# Reshaping a minibinder against a PD(D/E)XK endonuclease domain

A tryptophan lies on a strand of the target, among histidines, a methionine and a loop phenylalanine. The target is a PD(D/E)XK endonuclease domain-containing protein from a Chloroflexota bacterium, and a 64-residue minibinder faces this patch with two helices. All structures and outcomes here reflect how a computer model sees the interface, and none is a laboratory measurement.

Target sequence: MAEDRPQVDPGPGRRTNTIGHPVERMLNASARDILDALENGFRARADLKGKLAELFMSRHLDGLQRDDVIDHYHWFDQDGVPDFTIWFTDGTMIQLEMKNVRSGTGPLRAETQKTRASRGDPMSRYYRVDHFEIIGACLFNATGRWDYVFARSTDLLRLATDPDYLATMQPIDPAIKHPWYRTLAEVRGIA

Starting binder: NDEIYLILINAHKERKKDTKGLSEEKQKKFFKLFRKLMKLALKNGNVEETKKMFEKFLKKVKSA

Folding the sequences together gives this model.
């Protein structure tokens, strides 16, 4: 037959085994297929940026563990649970929430609002101030680099109608000053 | 195992709350015990045993 070079396998059909990245096997799609899909998907890329900010934070925490700064950490992927729980060697524990900054045409800010509300409860989109101890704001959208600034939840702006909740937008001074700090040690007050 | 970590988080918070009025030496003693039990729970990976272990631990803290 003269059609000896048609593309009959859209990618994952050639995965006869355990070769390839676990995500490629999970999705039954090649890495290129996944990247091509993300090229035409703003919301998907925004979600990916959030996950990359978490991934690079996890690698930083791995380094802190090797340096005996932290005892260990856990990276949650569960709604209603902060992204990281970190046990420090000094006996303290923090829960860390990760957010990417927004910069657009307005001031640099972190959006402290959940992606969606629980059914029937509009207040469920707000973070309670005691939901986490520290927010890590990833600066990628402003700088093109996977850098972070940190703030204590108790130092963030509160919702005007209920101070037990955080305001939905937290400004970040470009000079990076209180309540924002460049390292976990600084925001914890031990640097 | 996320469930074990949720047990550890709760136990950490309850220990801190319940030891707040104790001497610094007793608070440090309960923290050391917590850390030992945490490492054992993570090594064993058993949710039911972890629940029982930390229930017993927190009962000891409350009775102190």
């Amino acid at each position: 037959m003269a059609e000896d070079r048609p593309q009959v396998d859209p990618g994952p059909g050639r995965r006869t085994n355990t070769i390839g990245h676990p995500v490629e096997r999970m999705l039954n799609a090649s890495a290129r297929d996944i990247l091509d899909a993300l090229e035409n998907g703003f919301r998907a890329r925004a979600d990916l940026k959030g996950k990359l900010a978490e991934l690079f934070m996890s690698r930083h925490l791995d380094g802190l563990q090797r340096d005996d700064v932290i005892d260990h950490y856990h990276w949650f992927d569960q709604d209603g649970v902060p992204d990281f729980t970190i046990w420090f060697t000094d006996g303290t524990m923090i829960q860390l929430e990760m957010k990417n900054v927004r910069s657009g045409t307005g001031p640099l800010r972190a959006e402290t609002q959940k992606t969606r509300a629980s059914r029937g409860d509009p207040m469920s989109r707000y973070y309670r101030v005691d939901h986490f101890e520290i927010i890590g704001a990833c600066l990628f959208n402003a700088t093109g680099r996977w850098d972070y600034v940190f703030a204590r939840s108790t130092d963030l702006l509160r919702l005007a109608t209920d101070p037990d909740y955080l305001a939905t937008m937290q400004p970040i001074d470009p000079a990076i000053k209180h309540p924002w700090y460049r390292t976990l040690a600084e925001v914890r007050g031990i640097a | 195992n996320d469930e074990i970590y949720l047990i550890l988080i709760n136990a950490h918070k309850e220990r801190k709350k319940d030891t707040k009025g104790l001497s610094e030496e007793k608070q440090k003693k309960f923290f050391k015990l917590f850390r030992k039990l945490m490492k054992l729970a993570l090594k064993n990976g058993n949710v039911e045993e972890t629940k029982k272990m930390f229930e017993k631990f927190l009962k000891k803290v409350k009775s102190a």

Each mutant is made from and compared with the current lead, the best design so far. Residues numbered above 64 always belong to the target.

## Ile9→Glu

Problem: What does Ile9→Glu do in the binder's first helix?

Solution: The mutant is a far poorer predicted binder. Ile9 rests against the target's Phe76, Thr85, Trp87 and Met93, whereas the glutamate mutant has no reliable modelled placement. Burying a charge in this largely nonpolar patch is probably costly.

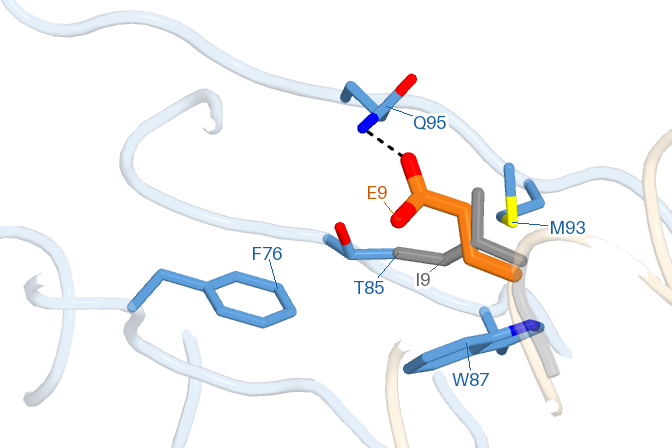
Ile9→Glu beside Phe76, Thr85, Trp87 and Met93, with the old side chain gray, the new one orange and target residues blue. The close-ups each come from a single predicted structure, whose polar contacts are dashed; a bond that most other predictions lack is treated as absent in the text.

## His12→Lys

Problem: How does His12→Lys fare, one turn further along?

Solution: Predicted binding is much poorer. His12 lies against the target's Met93, and with lysine the model cannot settle on a complex. A flexible, charged chain may substitute badly for the compact ring.

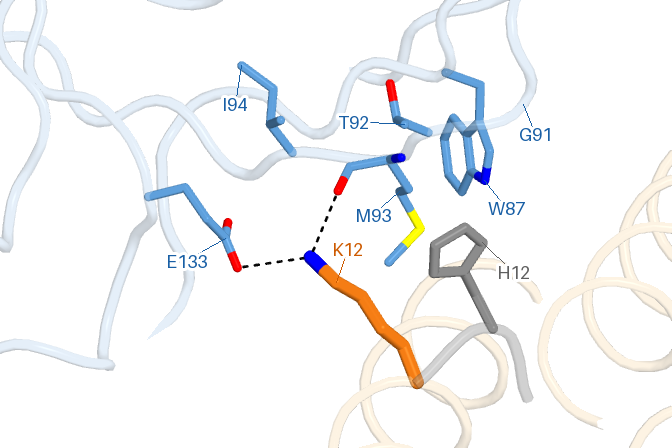
His12→Lys near the target's Trp87, Gly91, Thr92 and Met93.

## Met38→Thr and Lys39→Asn

Problem: What follows from Met38→Thr with Lys39→Asn in the second helix?

Solution: Together they make a poorer predicted binder. Met38 touches the target's His72 and Trp87, and Lys39 forms a salt bridge with Asp71. The mutant's placement is uncertain. Shorter reach or lost charge could matter, but the effects cannot be separated.

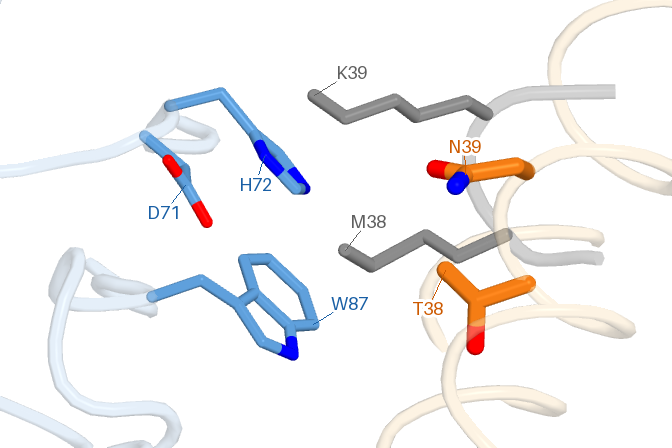
Met38→Thr and Lys39→Asn near the target's Asp71, His72 and Trp87.

## Ile9→Tyr

Problem: What is the effect of Ile9→Tyr?

Solution: This mutant is a poorer predicted binder, with no dependable modelled arrangement. Tyrosine may be too bulky for isoleucine's place between the target's Phe76, Trp87 and Met93. Together with the glutamate result, this suggests that both shape and nonpolar character count.

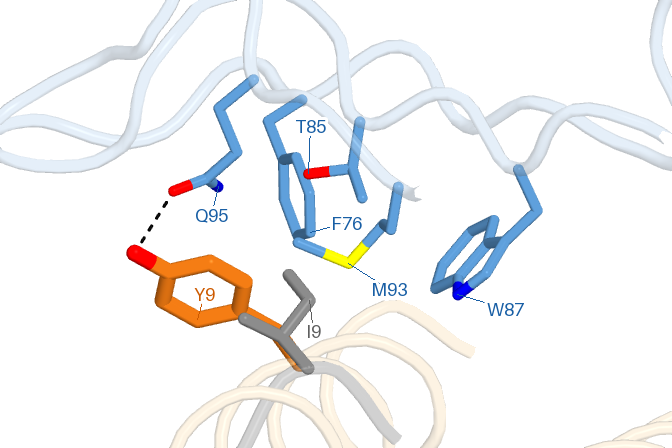
Ile9→Tyr among the target's Phe76, Thr85, Trp87 and Met93.

## Leu8→Val

Problem: How does the first helix respond to Leu8→Val?

Solution: The result is a poorer predicted binder. Leu8 leans on the target's Trp87, which valine hardly reaches. Being one carbon shorter, it probably leaves the ring less well covered.

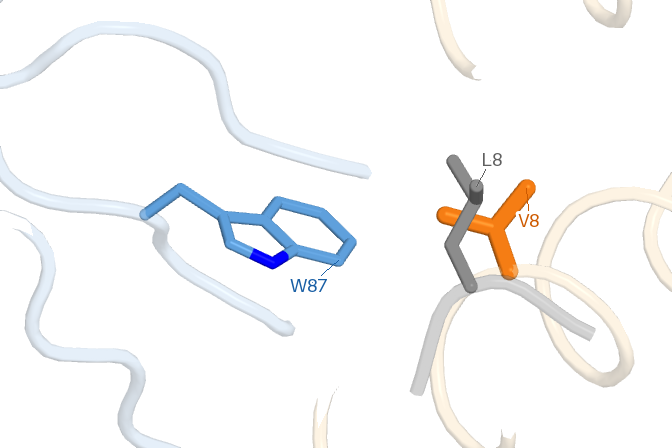
Leu8→Val beside the target's Trp87.

## His12→Ile

Problem: What happens with His12→Ile?

Solution: The mutant is a poorer predicted binder, and its position on the target is unresolved. Isoleucine might seem a natural partner for the target's Met93, but histidine's flat shape or polarity apparently offers more than a greasy, branched chain.

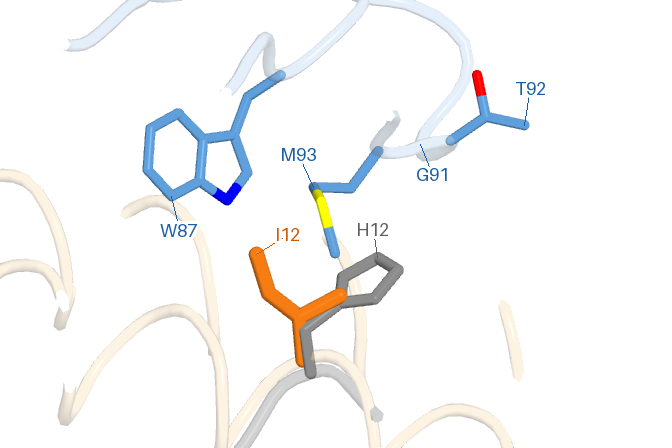
His12→Ile near the target's Trp87, Gly91, Thr92 and Met93.

## Phe31→Val

Problem: What does Phe31→Val do in the second helix?

Solution: It gives a far better predicted binder, which becomes the current lead. Phe31 presses on the target's Gly91, while valine only grazes it. The binder's His12 gains contact with Thr92, and Arg35 now lies against Thr89 and hydrogen-bonds to its backbone, although Leu6 leaves the target's Val81. The large ring may have been keeping the binder from seating well.

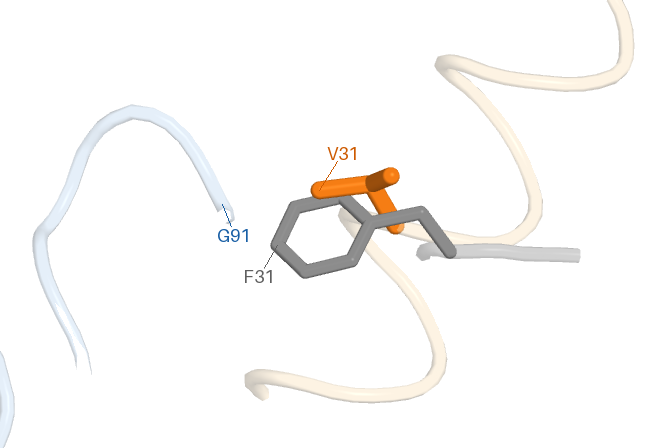
Phe31→Val opposite the target's Gly91.

## Tyr5→His

Problem: How does Tyr5→His, early in the first helix, compare?

Solution: This better predicted binder takes over as the current lead. Tyr5 nestles against the target's His72, His74, Phe76 and Trp87. Histidine still packs against His74, Phe76 and Trp87, and it hydrogen-bonds to His72 and His74. A smaller ring that can donate and accept hydrogen bonds seems to suit these partly polar surroundings.

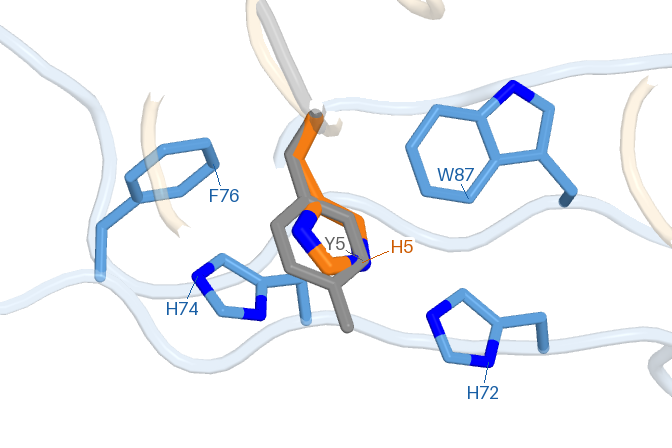
Tyr5→His among the target's His72, His74, Phe76 and Trp87.

## Met38→Arg

Problem: What comes of Met38→Arg?

Solution: Predicted binding is about the same, so Met38 stays. In the current lead it touches the target's Trp87. Arginine keeps that contact, salt-bridges to Asp71 and hydrogen-bonds to His72, while Lys39 also pairs with Asp71. However, the binder's His5 loses its bond to His72, and Ile9 leaves Trp87 and Met93. Gains and losses plausibly cancel.

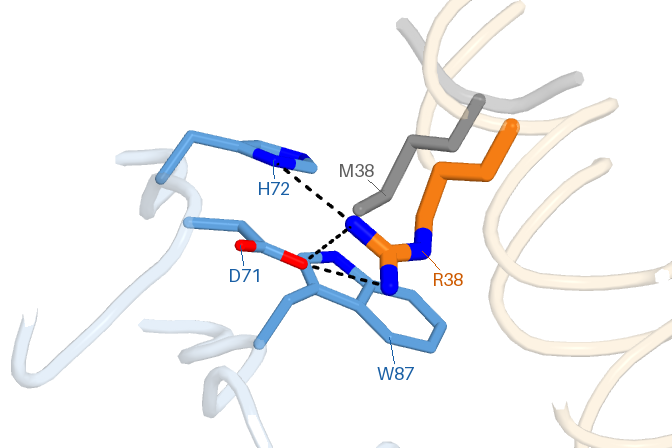
Met38→Arg beside the target's Asp71, His72 and Trp87.

## Asn1→Gln and His12→Phe

Problem: How do Asn1→Gln, at the binder's tip, and His12→Phe fare together?

Solution: The pair yields a poorer predicted binder. Either amide at position 1 only brushes the target's His74. Phe12 keeps histidine's contacts with Thr92 and Met93 and adds Trp87, but Ile9 loses Met93. The larger ring may crowd Ile9, though neither replacement is tested alone.

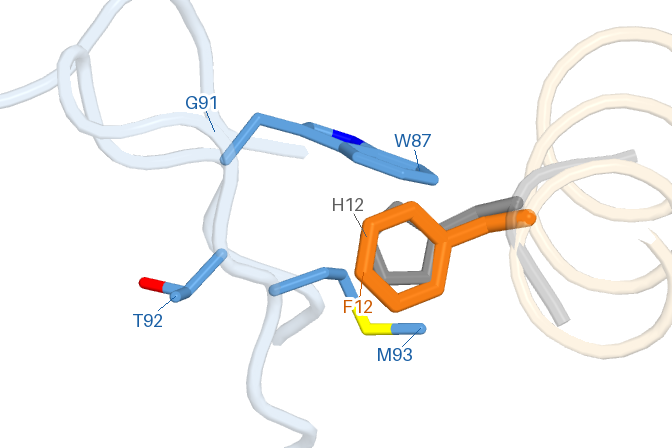
His12→Phe near the target's Trp87, Gly91, Thr92 and Met93.

## Leu42→Met

Problem: What does Leu42→Met change, further along the second helix?

Solution: It makes the design a poorer predicted binder. Both side chains rest on the target's His72, and the binder's Ile9 gains contact with Gln95. These contacts do not explain the decline.

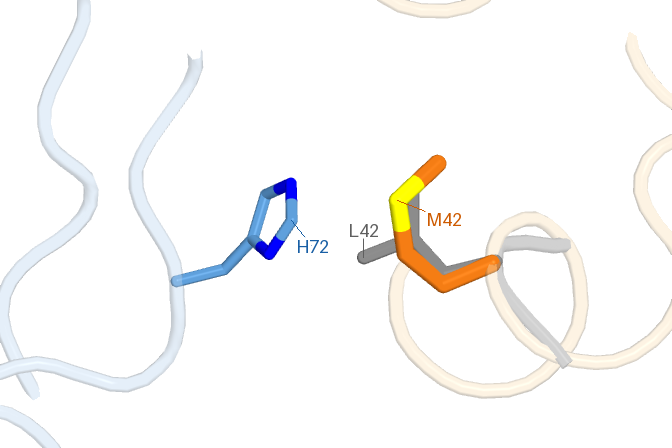
Leu42→Met beside the target's His72.

## His5→Gln

Problem: Where does His5→Gln leave the design?

Solution: The mutant is a comparable predicted binder, and His5 is retained. Glutamine hydrogen-bonds to the target's His72 and Trp87 instead of His72 and His74, and still lies against His74 and Phe76. The binder's Arg35 gains contact with Gly91, and Lys39 pairs with Asp71. Hydrogen bonding from a modestly sized side chain appears to matter more than a ring.

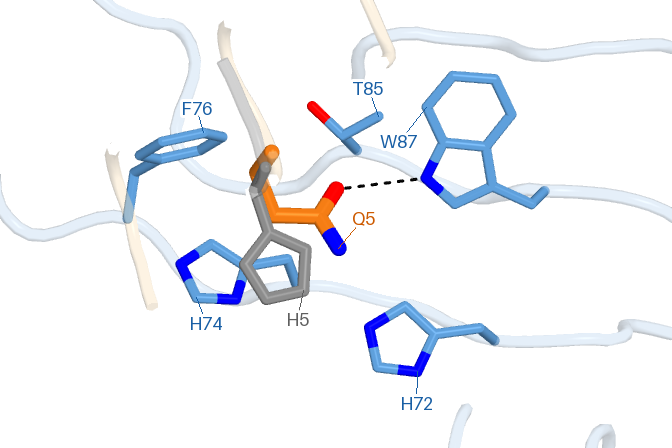
His5→Gln among the target's His72, His74, Phe76 and Trp87.

## Met38→Gln

Problem: What results from Met38→Gln?

Solution: A poorer predicted binder results. Glutamine touches the target's Trp87 as methionine does, but the binder's Leu8 and Ile9 lose that ring, and His5 loses its bond to His72. Arginine causes similar disruption, but glutamine lacks the salt bridge that may compensate for it.

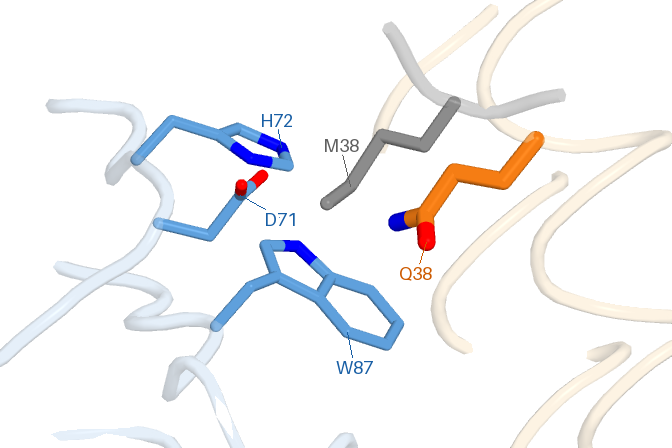
Met38→Gln beside the target's Asp71, His72 and Trp87.

## Asp2→Gly and Ile9→Leu

Problem: What do Asp2→Gly and Ile9→Leu do together in the first helix?

Solution: They produce a much poorer predicted binder. Asp2 hydrogen-bonds to the target's His74 and touches Phe76, both of which glycine scarcely meets. Leu9 keeps Met93 and reaches Gln95 but gives up Phe76, Thr85 and Trp87. Either replacement could be responsible, and glycine may also loosen the helix.

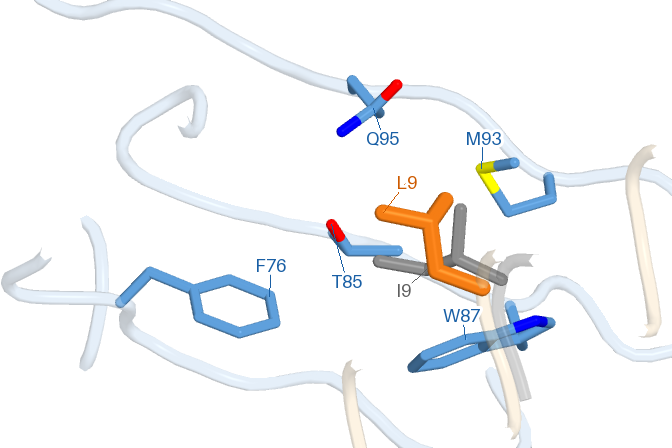
Ile9→Leu among the target's Phe76, Thr85, Trp87, Met93 and Gln95.

## Leu8→Tyr

Problem: How does Leu8→Tyr fare?

Solution: This is a far poorer predicted binder. Tyrosine keeps leucine's contact with the target's Trp87 and hydrogen-bonds to His72. Meanwhile, the binder's His5 loses its own bond to His72, and Ile9 parts from Trp87 and Met93. Valine seems too short here, and tyrosine large enough to displace its neighbours.

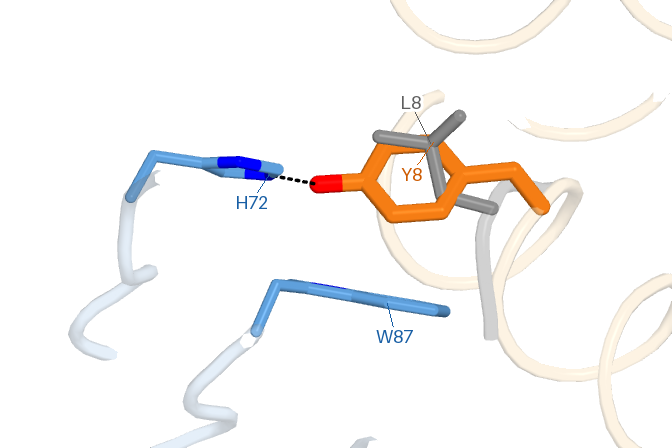
Leu8→Tyr beside the target's His72 and Trp87.

## Phe34→Tyr and Lys36→Arg

Problem: What follows from Phe34→Tyr with Lys36→Arg in the second helix?

Solution: The mutant is a better predicted binder and becomes the current lead, carrying both replacements forward. Phe34 only skims the target's Trp87, whereas tyrosine packs against it and adds a hydrogen bond. Neither residue at position 36 contacts the target consistently. The new hydroxyl is a plausible explanation, but its effect is not isolated.

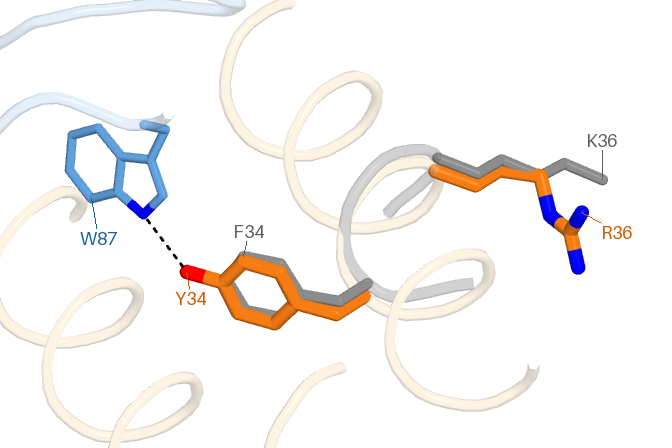
Phe34→Tyr and Lys36→Arg, with the target's Trp87.

## Lys13→Arg

Problem: What is the effect of Lys13→Arg in the first helix?

Solution: Predicted binding is essentially unchanged, so Lys13 remains. Both residues lie along the target's Met93 and hydrogen-bond to Gln95. Arginine adds a salt bridge with Glu133, which may be worth little if water competes for the charges.

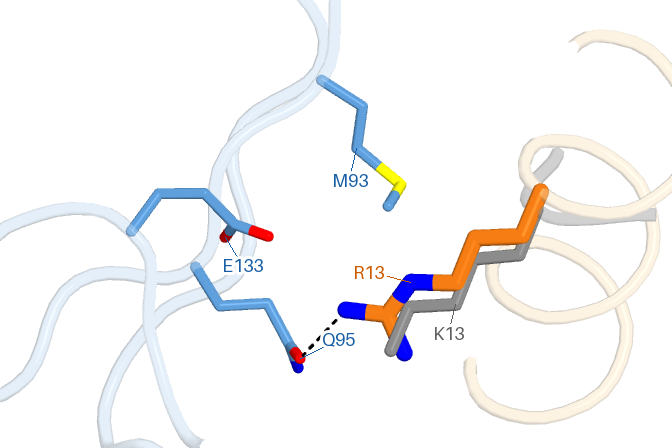
Lys13→Arg near the target's Met93, Gln95 and Glu133.

## Arg35→Lys

Problem: How does Arg35→Lys compare in the second helix?

Solution: Lysine makes a poorer predicted binder. It preserves the salt bridge with the target's Asp71 and the hydrogen bond to Thr89's backbone, but no longer packs against Thr89. The binder's Met38 also shifts from Asp71 to His72. Arginine's broad, flat end probably supplies a fit that charge alone cannot.

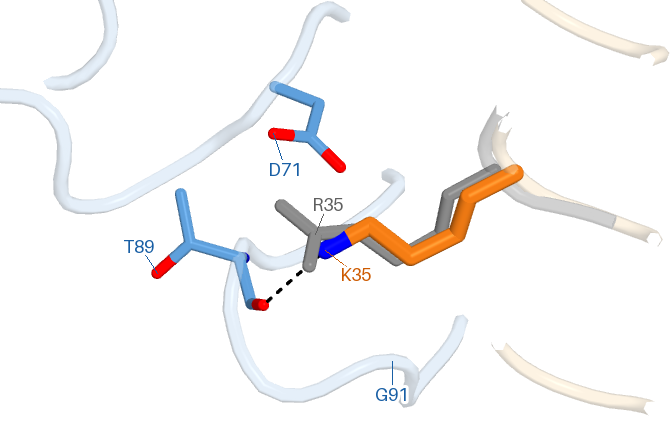
Arg35→Lys near the target's Asp71, Thr89 and Gly91.

## The resulting design

The best design overall carries Tyr5→His, Phe31→Val, Phe34→Tyr and Lys36→Arg. It is a far better predicted binder than the starting design, and its interface is modelled with confidence.

Final binder: NDEIHLILINAHKERKKDTKGLSEEKQKKFVKLYRRLMKLALKNGNVEETKKMFEKFLKKVKSA

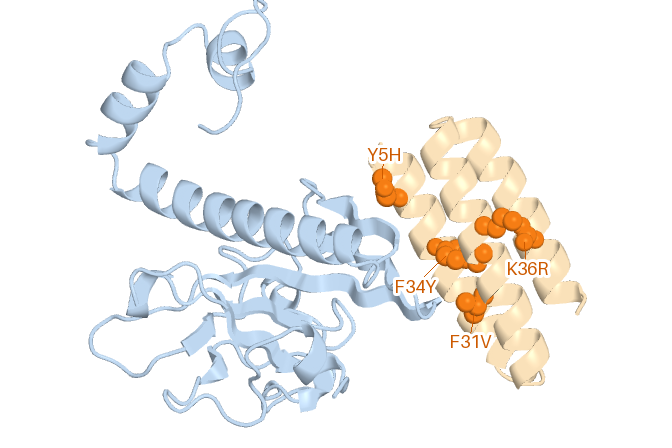
The final complex, with the target pale blue, the binder pale orange and side chains that differ from the start as orange spheres.

## What this target wants

The predictions favor closely fitted nonpolar side chains around the target's Trp87: Leu8, Ile9 and Met38 on the binder, with Ile9 also spanning Phe76, Thr85 and Met93. Tyr34 adds a hydrogen bond to Trp87, though its benefit is seen only alongside Arg36. Arginine is tolerated at position 38.

Around the target's His72 and His74, they favor histidine or glutamine at binder position 5, with Asp2 bonding to His74, Leu42 against His72 and Leu6 against nearby Phe76. Beside the target's Met93, they favor histidine at binder position 12 and either lysine or arginine at 13. Binder position 35 does best with arginine, linking Asp71 and Thr89, and position 31 with a small residue such as valine opposite Gly91.

The predictions argue against charge or bulk at binder position 9, shrinking or enlarging Leu8, replacing His12, glutamine at 38, methionine at 42 and a large ring at 31. A new hydrogen bond or salt bridge appears to bring no gain when it comes at the expense of Ile9's packing against Trp87 and Met93.